# Reviewing nanobody variants against UPF0251 protein BXY64_1991

A tryptophan on a β-strand is the most distinctive residue of this site on the bacterial UPF0251 protein BXY64_1991. The binder is a 118-residue nanobody. All structures and binding effects described here are computed, and none has been measured.

Target sequence: MPRRTRLRKVVEPPRFKGYRPYGVNSKRRESIELLYEEYEAIKLADYDLMNHKEAAEIMGISRPTFARIYEAARRKIAQALVEAKNIKTVYGNAIMDKDWFVCNKCHARFNIPKTMTSDKCPACNSNDIESLNK

Starting nanobody: EVQLVESGGGVVQPGGSLRLSCAASGFLLLAYYMAWYRQAAGIERELIASIRGRARIYYVDSVKGRFTISRDNSENTMYLQMNSLRAEDTGLYYCARSYYPNSIDPYWGQGTLVTVSS

Predicted complex (target, then binder):
Amino acid sequence: MPRRTRLRKVVEPPRFKGYRPYGVNSKRRESIELLYEEYEAIKLADYDLMNHKEAAEIMGISRPTFARIYEAARRKIAQALVEAKNIKTVYGNAIMDKDWFVCNKCHARFNIPKTMTSDKCPACNSNDIESLNK
Amino acid sequence: EVQLVESGGGVVQPGGSLRLSCAASGFLLLAYYMAWYRQAAGIERELIASIRGRARIYYVDSVKGRFTISRDNSENTMYLQMNSLRAEDTGLYYCARSYYPNSIDPYWGQGTLVTVSS
Repeated sequence: MPRRTRLRKVVEPPRFKGYRPYGVNSKRRESIELLYEEYEAIKLADYDLMNHKEAAEIMGISRPTFARIYEAARRKIAQALVEAKNIKTVYGNAIMDKDWFVCNKCHARFNIPKTMTSDKCPACNSNDIESLNK
Repeated sequence: EVQLVESGGGVVQPGGSLRLSCAASGFLLLAYYMAWYRQAAGIERELIASIRGRARIYYVDSVKGRFTISRDNSENTMYLQMNSLRAEDTGLYYCARSYYPNSIDPYWGQGTLVTVSS
């Protein structure tokens, strides 16, 4: 298995489907696809202010692999800002240790606690939910 | 497998100090929003302090300057140092794990009682 990388541990998915710039005609514009692992890398390095060694350990990958994911994420965000493109989050090469869902009615993202037996959205009680895990 | 165990509560006079601990197992505390909540009698749990990463520390105004949240990653333990305690600080103190601030369904510890009285 040459060059096949390990899946990247992601603690939780992004809370959102994406971003769209306001004040421009962004409808039907091209989207930059931000992978869940790219979102995670930005969160760990820039929001949590972890060094790359710490972040890589959390994600279960090597420090050089983290650096490449992080650089790709920063470039994608910069491109979206400068070119006024949409950002769309996509699963990527991630693994999450919980089952995560999105409600198609209210767009809440959640995992189902062990104590729940219902597969309904905990925020709006809709049964129109979709798995986020691949 | 996931467990949060609070300790360090007790009875203390006004102006005194206590240090609460929250020992975590089954997950890396560093990778989550970790928070202290308190619950006074007849009131809902109130977020009083939280920590995320190196730079994301929050305190409710009523404890700012008196309480300090911290963590020891090698012990996988979060702390709350409470100084200059007042009667209104009396309550059950819970540590909580969540994926983001104001999570709908945090994972709760059992709570530890703090009583501030003369």

Besides that tryptophan, Trp100, the target presents Val11, Glu12 and Arg15 on a loop, and Lys43, Tyr47, Asp48, Glu54, Glu57 and Ile58 on helices. The nanobody meets the site with its three binding loops, CDR1, CDR2 and CDR3. Numbering is sequential along each chain and follows no antibody scheme.

Every substitution is in the binder. Each variant is compared with the reference, the best design up to that point, beginning with the starting nanobody.

## Y33N, R52N and G53Y

In CDR1, Tyr33 hydrogen-bonds to target Tyr47. In CDR2, Arg52 forms a salt bridge with target Asp48 while lying near Lys43, and Gly53 grazes the same aspartate.

For this binder, the three substitutions are predicted to hinder binding. The variant cannot be placed reliably on the target. Losing the salt bridge or crowding the glycine's position could be responsible, but the effects cannot be separated.

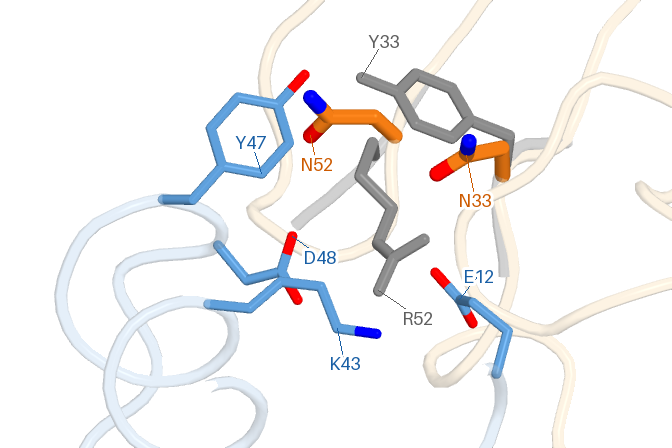
R52N and Y33N laid onto the reference pose, with old side chains gray, new ones orange, and target Glu12, Lys43, Tyr47 and Asp48 blue. The close-ups each come from a single predicted structure, whose polar contacts are dashed; the discussion ignores those that don't recur across predictions.

## Y99H

Tyr99 in CDR3 rests against target Val11, Glu12, Trp100 and Asn111.

Relative to the reference, Y99H makes the modelled interaction weaker. The histidine's contacts are uncertain, but its smaller, more polar ring probably spans the target's loop and strand residues less well.

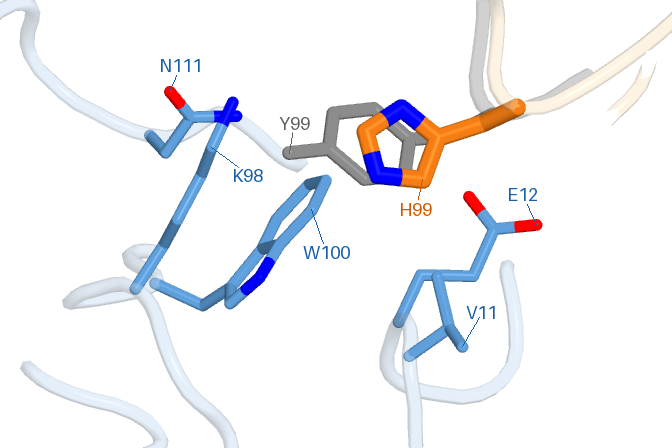
Y99H among target Val11, Glu12, Trp100 and Asn111.

## A55R and P106D

Ala55 in CDR2 brushes target Leu49, while Pro106 in CDR3 has no lasting contact.

For this variant, predicted affinity declines. No dependable structure shows why, although a long, charged arginine may be a poor neighbour for the target's leucine.

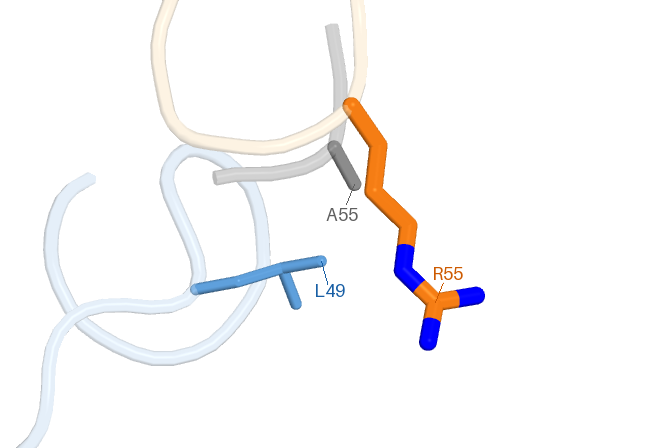
A55R beside target Leu49.

## R52K and D105Q

Binder Arg52 pairs with target Asp48, and Asp105 in CDR3 lies against target Pro113.

Following these substitutions, the complex shows essentially unchanged computed binding, so the reference stays. Lys52 keeps the salt bridge, suggesting that either positive side chain can serve here. Gln105 touches target Pro113 and Met116, while binder Arg54 loses its hydrogen bond to the backbone of target Leu49.

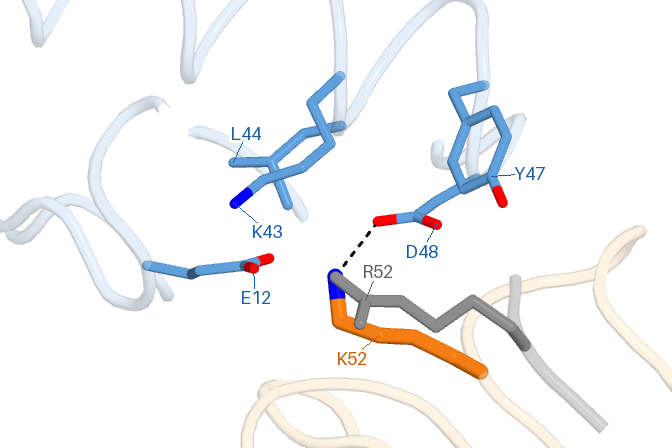
R52K near target Lys43, Tyr47 and Asp48.

## A31F, R54W and Y100Q

Ala31 in CDR1 touches target Ile58, and Tyr100 in CDR3 touches target Arg15. Arg54 in CDR2 hydrogen-bonds to the target backbone at Asp48 and Leu49 and forms a salt bridge with Glu54.

Together, these substitutions are expected to hinder binding, and no clear binding arrangement emerges. Tryptophan cannot replace the arginine's charge, and phenylalanine may be too large for the alanine's space, but neither is tested alone.

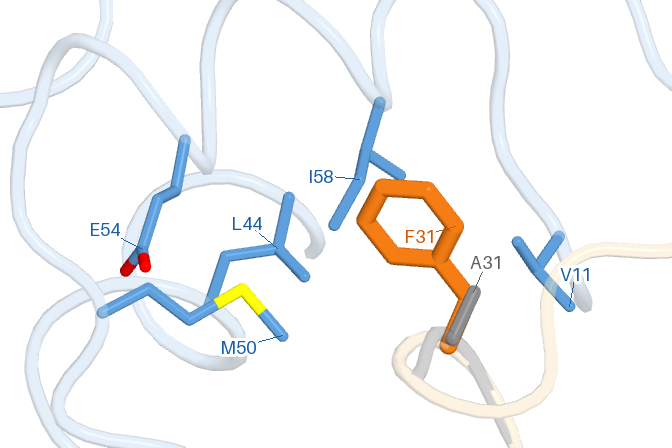
A31F laid onto the reference pose, near target Met50, Glu54 and Ile58.

## A55R, Y99L and N102G

Binder Ala55 skims target Leu49, and Tyr99 contacts target Val11, Glu12, Trp100 and Asn111. Asn102 in CDR3 has no regular partner.

Against the reference, the predicted interaction is weaker, with the new contacts unresolved. Leucine may cover less surface than the aromatic ring, though A55R also appears in an earlier weaker variant and could contribute.

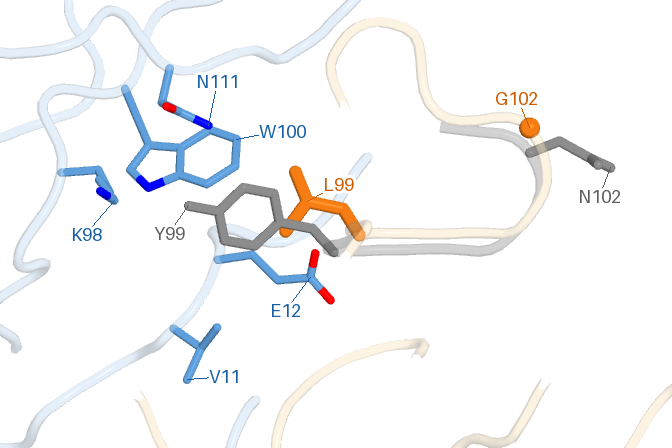
Y99L and N102G with target Val11, Glu12, Trp100 and Asn111.

## Y33E, P101S and S103P

Binder Tyr33 hydrogen-bonds to target Tyr47. Neither Pro101 nor Ser103 in CDR3 engages the target consistently.

Predicted affinity improves, and this variant becomes the reference, carrying all three substitutions forward. Ser101 hydrogen-bonds to target Glu12 through both backbone and side chain and rests against Arg15. Glu33 and Pro103 make no persistent contact.

Binder Tyr100 also gains a backbone hydrogen bond to target Glu12, and binder Leu30 reaches target Glu54, while Arg52 loses its packing against target Asp48. Serine offers a backbone NH and a hydroxyl, both absent from proline, which plausibly suit the target's carboxylate.

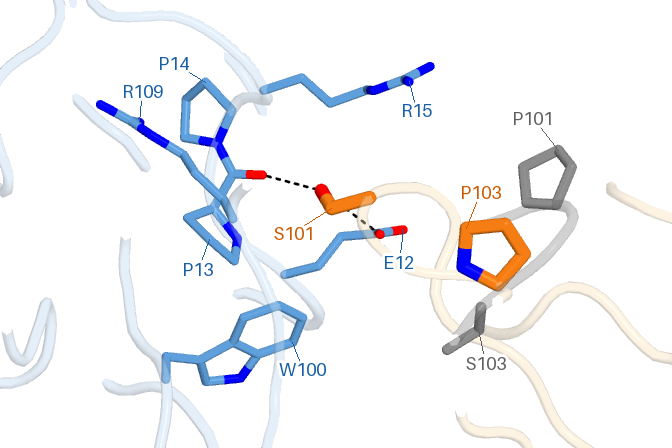
P101S and S103P, with the earlier binder laid onto the new pose, near target Glu12, Arg15 and Trp100.

## S101P

This substitution restores proline alone, replacing the serine that bonds to target Glu12 and touches Arg15.

Following S101P, the modelled complex shows impaired binding, so serine stays. Proline still meets target Arg15 but makes no hydrogen bonds to Glu12, and binder Tyr99 loses contact with that glutamate too. The reversal isolates a contribution from Ser101, most likely through its hydrogen-bond donors.

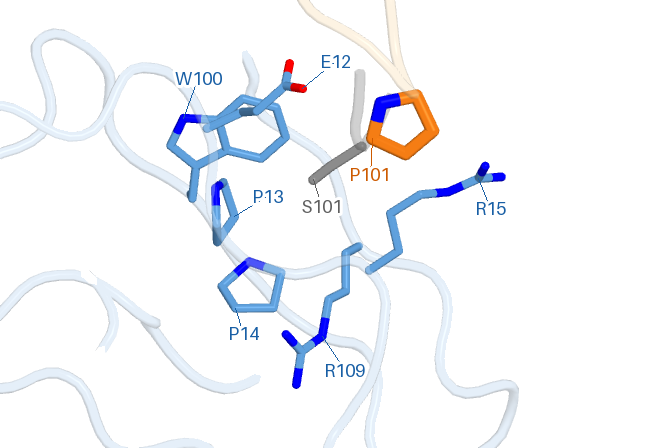
S101P beside target Glu12, Pro13 and Arg15.

## L28M, R52H and S101E

Leu28 in CDR1 lies against target Glu57 and Ile58. Binder Arg52 now forms salt bridges with target Glu12 and Asp48, and Ser101 bonds to the same glutamate.

For this binder, the combination is predicted to hinder binding severely, and its geometry is uncertain. Removing a positive charge and adding a negative one near target Glu12 could create repulsion.

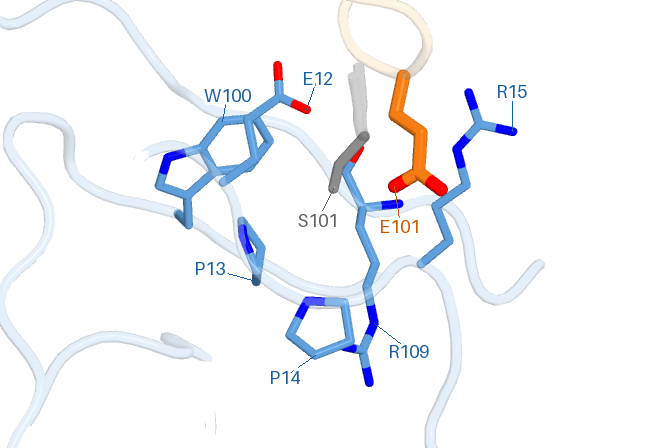
S101E near target Glu12, Arg15 and Arg109.

## L28D, S101L and D105I

Binder Leu28 contacts target Glu57 and Ile58, Ser101 bonds to target Glu12, and Asp105 only just reaches target Pro113.

These substitutions make the computed interaction much weaker than the reference's. Without a trustworthy pose, the reasons are conjecture: leucine lacks the serine's hydroxyl, and Asp28 may be repelled by target Glu57.

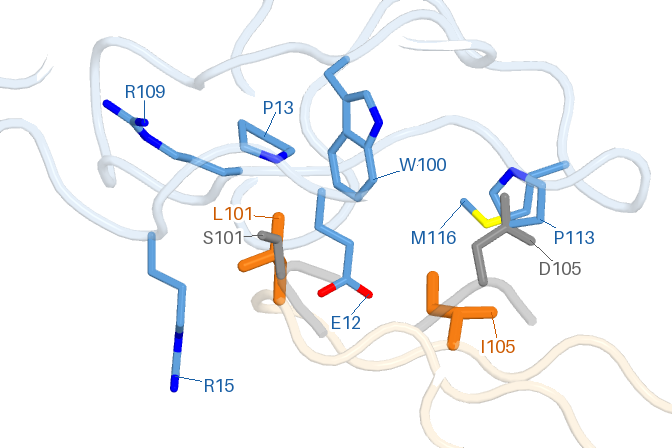
S101L and D105I with target Glu12, Arg15, Pro113 and Met116.

## L28H

Binder Leu28, which sits against the target's helical Glu57 and Ile58, is replaced on its own.

For the L28H variant, predicted affinity improves greatly, making it the new reference. His28 touches target Ile58, and most of the contact changes lie elsewhere. Binder Arg52 hydrogen-bonds to target Tyr47 and no longer sits close to the positive Lys43. Binder Tyr100 meets that lysine and hydrogen-bonds to target Asp48, while Leu30 leaves target Glu54 and Ile58.

The histidine's own contacts do not explain so large a gain. It may let the whole nanobody settle differently.

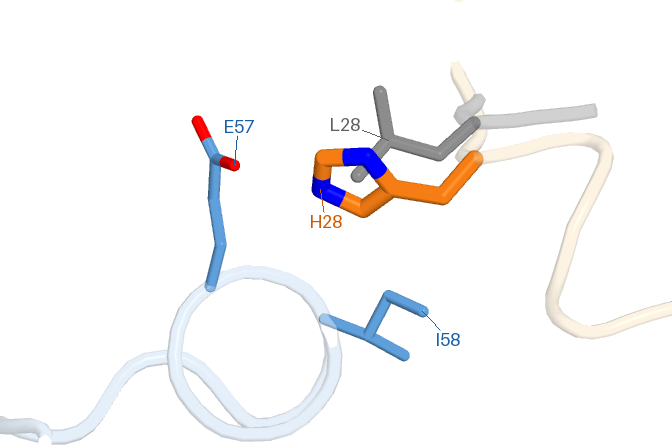
L28H beside target Glu57 and Ile58.

## Y99H and Y100K

Binder Tyr99 rests on target Val11, Glu12 and Trp100. Its neighbour Tyr100 lies against target Lys43, Tyr47 and Asp48, hydrogen-bonding to Asp48 and, through its backbone, to Glu12.

Following this pair, predicted binding is sharply impaired. His99 bonds to target Glu12 and touches Trp100 and Asn111, while Lys100 bonds to target Tyr47. Binder Arg52 returns to target Asp48 and Lys43, and Ser101 loses its backbone bond to target Glu12. The new polar contacts apparently cannot make up for the two tyrosines.

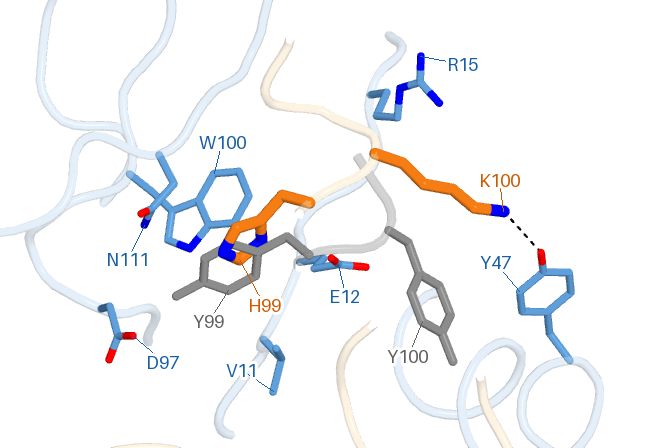
Y99H and Y100K among target Val11, Glu12, Tyr47 and Trp100.

## D105P and P106D

In the reference, neither Asp105 nor Pro106 of CDR3 holds a contact with the target.

Exchanging them is predicted to help binding, and both substitutions enter the reference. Asp106 forms a salt bridge with target Lys98, while Pro105 remains unengaged. The bridge probably outweighs the new proximity of binder Arg97 to the same lysine. P106D also appears in the weaker variant with A55R, so any benefit may depend on the surrounding sequence.

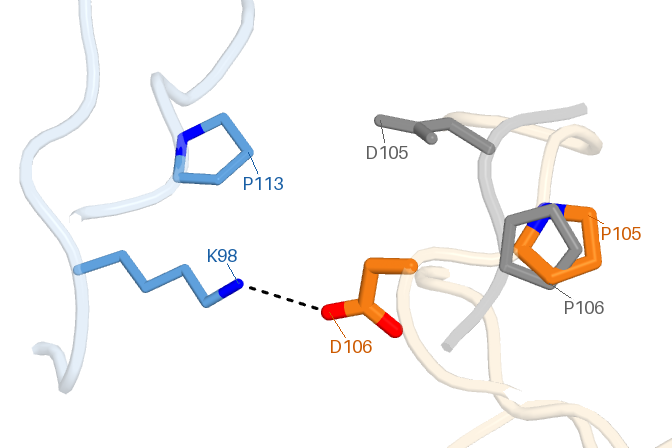
D105P and P106D near target Lys98 and Pro113.

## L30Q, Y99R and Y107N

Leu30 in CDR1 contacts target Met50. In CDR3, Tyr99 covers target Val11, Glu12 and Trp100, and Tyr107 lightly touches target Lys98.

Relative to the reference, the modelled interaction is far weaker. Gln30 touches target Met50 and Ile58, and Asn107 has no stable partner. Arg99 stays against target Glu12 and Trp100, bonds to the Val11 backbone and pairs with Asp97. Framework Asn73 loses a hydrogen bond to target Glu54. Lost aromatic and hydrophobic packing may cost more than the added salt bridge returns.

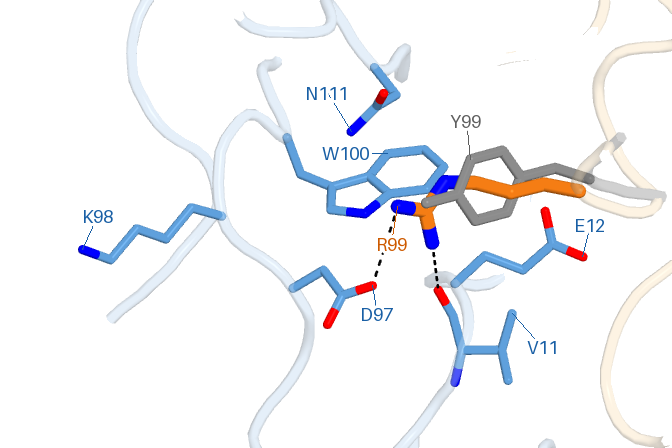
Y99R among target Val11, Glu12, Asp97 and Trp100.

## Y100S and S101W

Binder Tyr100 fits against target Lys43, Tyr47 and Asp48, and Ser101 touches target Arg15. Both hydrogen-bond to target Glu12.

For this variant, computed affinity declines steeply. Both new residues still bond to Glu12, and Trp101 spreads over target Pro13, Arg15, Trp100 and Arg109. Ser100, however, lacks the tyrosine's helix contacts, and binder Arg52 trades its bond to target Tyr47 for salt bridges close to Lys43. Extra surface at position 101 seems unable to offset these changes.

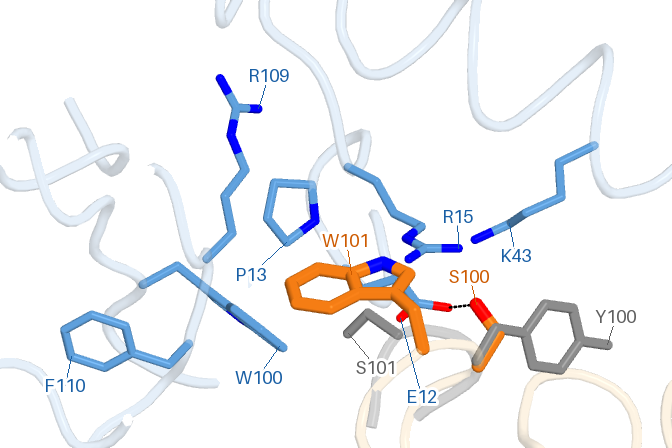
Y100S and S101W with target Glu12, Arg15, Lys43 and Trp100.

## H28L and G53K

Binder His28 meets target Glu57 and Ile58 in this reference, and Gly53 makes glancing contact with target Asp48.

Following these substitutions, the complex is predicted to bind much less well. Leu28 touches the same residues as histidine. Lys53 pairs with target Asp48 and contacts Met50, but approaches the like-charged Lys43. Binder Arg52, Arg54 and Asn73 lose hydrogen bonds to target Tyr47, Asp48 and Glu54, respectively. Undoing L28H probably explains part of the loss, and the lysine may also displace CDR2.

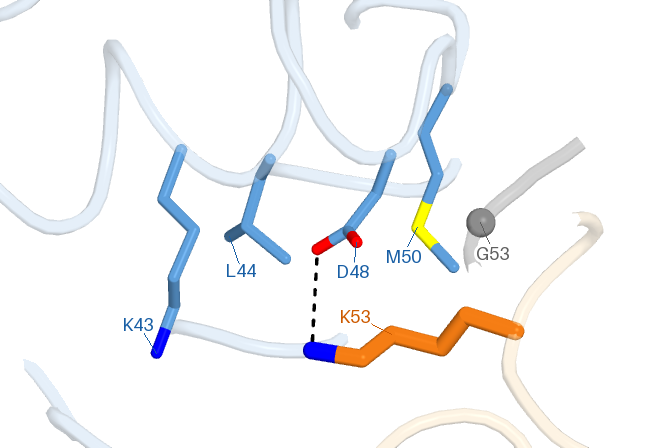
G53K near target Lys43, Asp48 and Met50.

## H28N, Y32L and R56L

In CDR1, His28 contacts target Glu57 and Ile58, and Tyr32 contacts target Val11. Arg56 in CDR2 lies along target Tyr47 and hydrogen-bonds to its backbone.

For this binder, the set is expected to hinder binding. Asn28, Leu32 and Leu56 still touch target Ile58, Val11 and Tyr47, respectively. The missing bond to the target backbone or the lost Glu57 contact may matter, but no single substitution can be blamed.

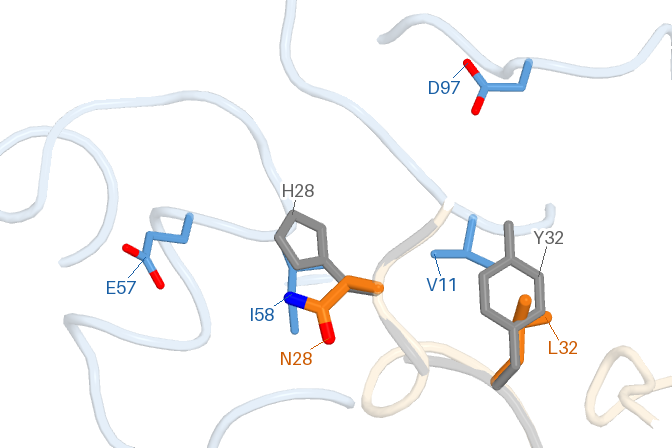
H28N and Y32L with target Val11, Glu57 and Ile58.

## L30I and Y99Q

Binder Leu30 leans on target Met50, and Tyr99 on target Val11, Glu12 and Trp100.

The pair makes the predicted interaction far weaker, and the reference stands. The variant's placement is unresolved. Losing the tyrosine is a plausible cause, consistent with the other replacements at position 99, although the β-branched isoleucine could also fit poorly.

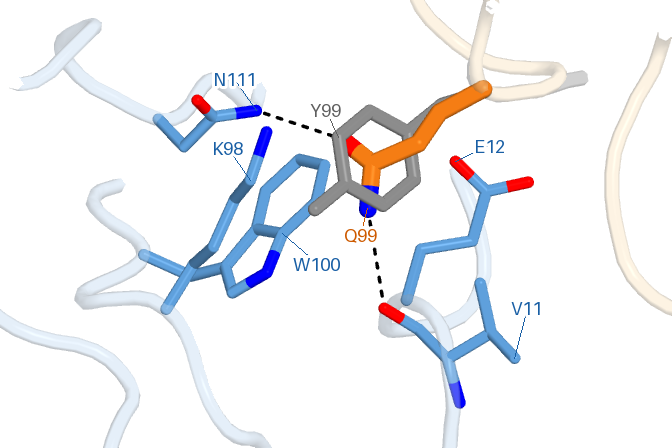
Y99Q among target Val11, Glu12, Trp100 and Asn111.

## The design with L28H, Y33E, P101S, S103P, D105P and P106D

The best design in the series carries these six substitutions. It is predicted to bind far better than the starting nanobody, and its interface is modelled with confidence.

Final nanobody: EVQLVESGGGVVQPGGSLRLSCAASGFHLLAYEMAWYRQAAGIERELIASIRGRARIYYVDSVKGRFTISRDNSENTMYLQMNSLRAEDTGLYYCARSYYSNPIPDYWGQGTLVTVSS

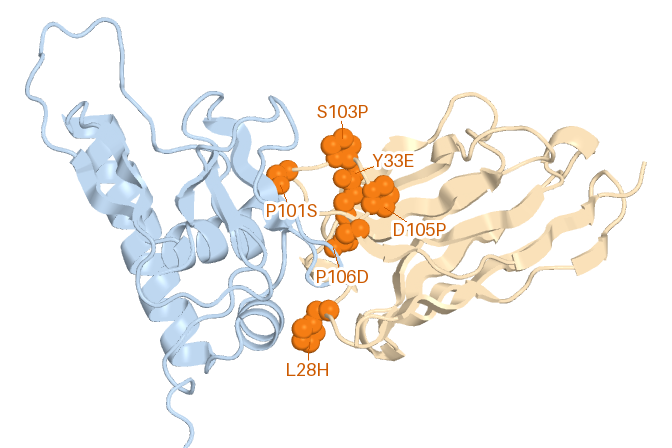
The whole final complex, with the target pale blue, the binder pale orange and the side chains that differ from the start as orange spheres.

## What this target wants from a binder

In CDR3, the predictions favor two tyrosines followed by a small hydrogen-bond donor. Tyr99 covers target Val11, Glu12 and Trp100, Tyr100 reaches target Lys43, Tyr47 and Asp48, and Ser101 bonds to target Glu12. Further along, they favor Pro105 with an acidic residue at 106 facing target Lys98.

In CDR1, they favor histidine over leucine at 28, beside target Ile58, with Leu30 retained against target Met50. In CDR2, the preferred design keeps Gly53 and arginines at 52, 54 and 56, which between them engage target Tyr47, the Asp48 and Leu49 backbone, and Glu54. Lysine at 52 appears tolerable in the starting background.

The predictions disfavor histidine at 99 and proline at 101, each tested alone. With less certainty, because the evidence comes from combined substitutions, they disfavor other replacements of Tyr99 or Tyr100, large or acidic residues at 101, bulk at 53 and loss of CDR2's positive charges. An added salt bridge does not assure better predicted binding when aromatic packing or backbone hydrogen bonds are lost along with it.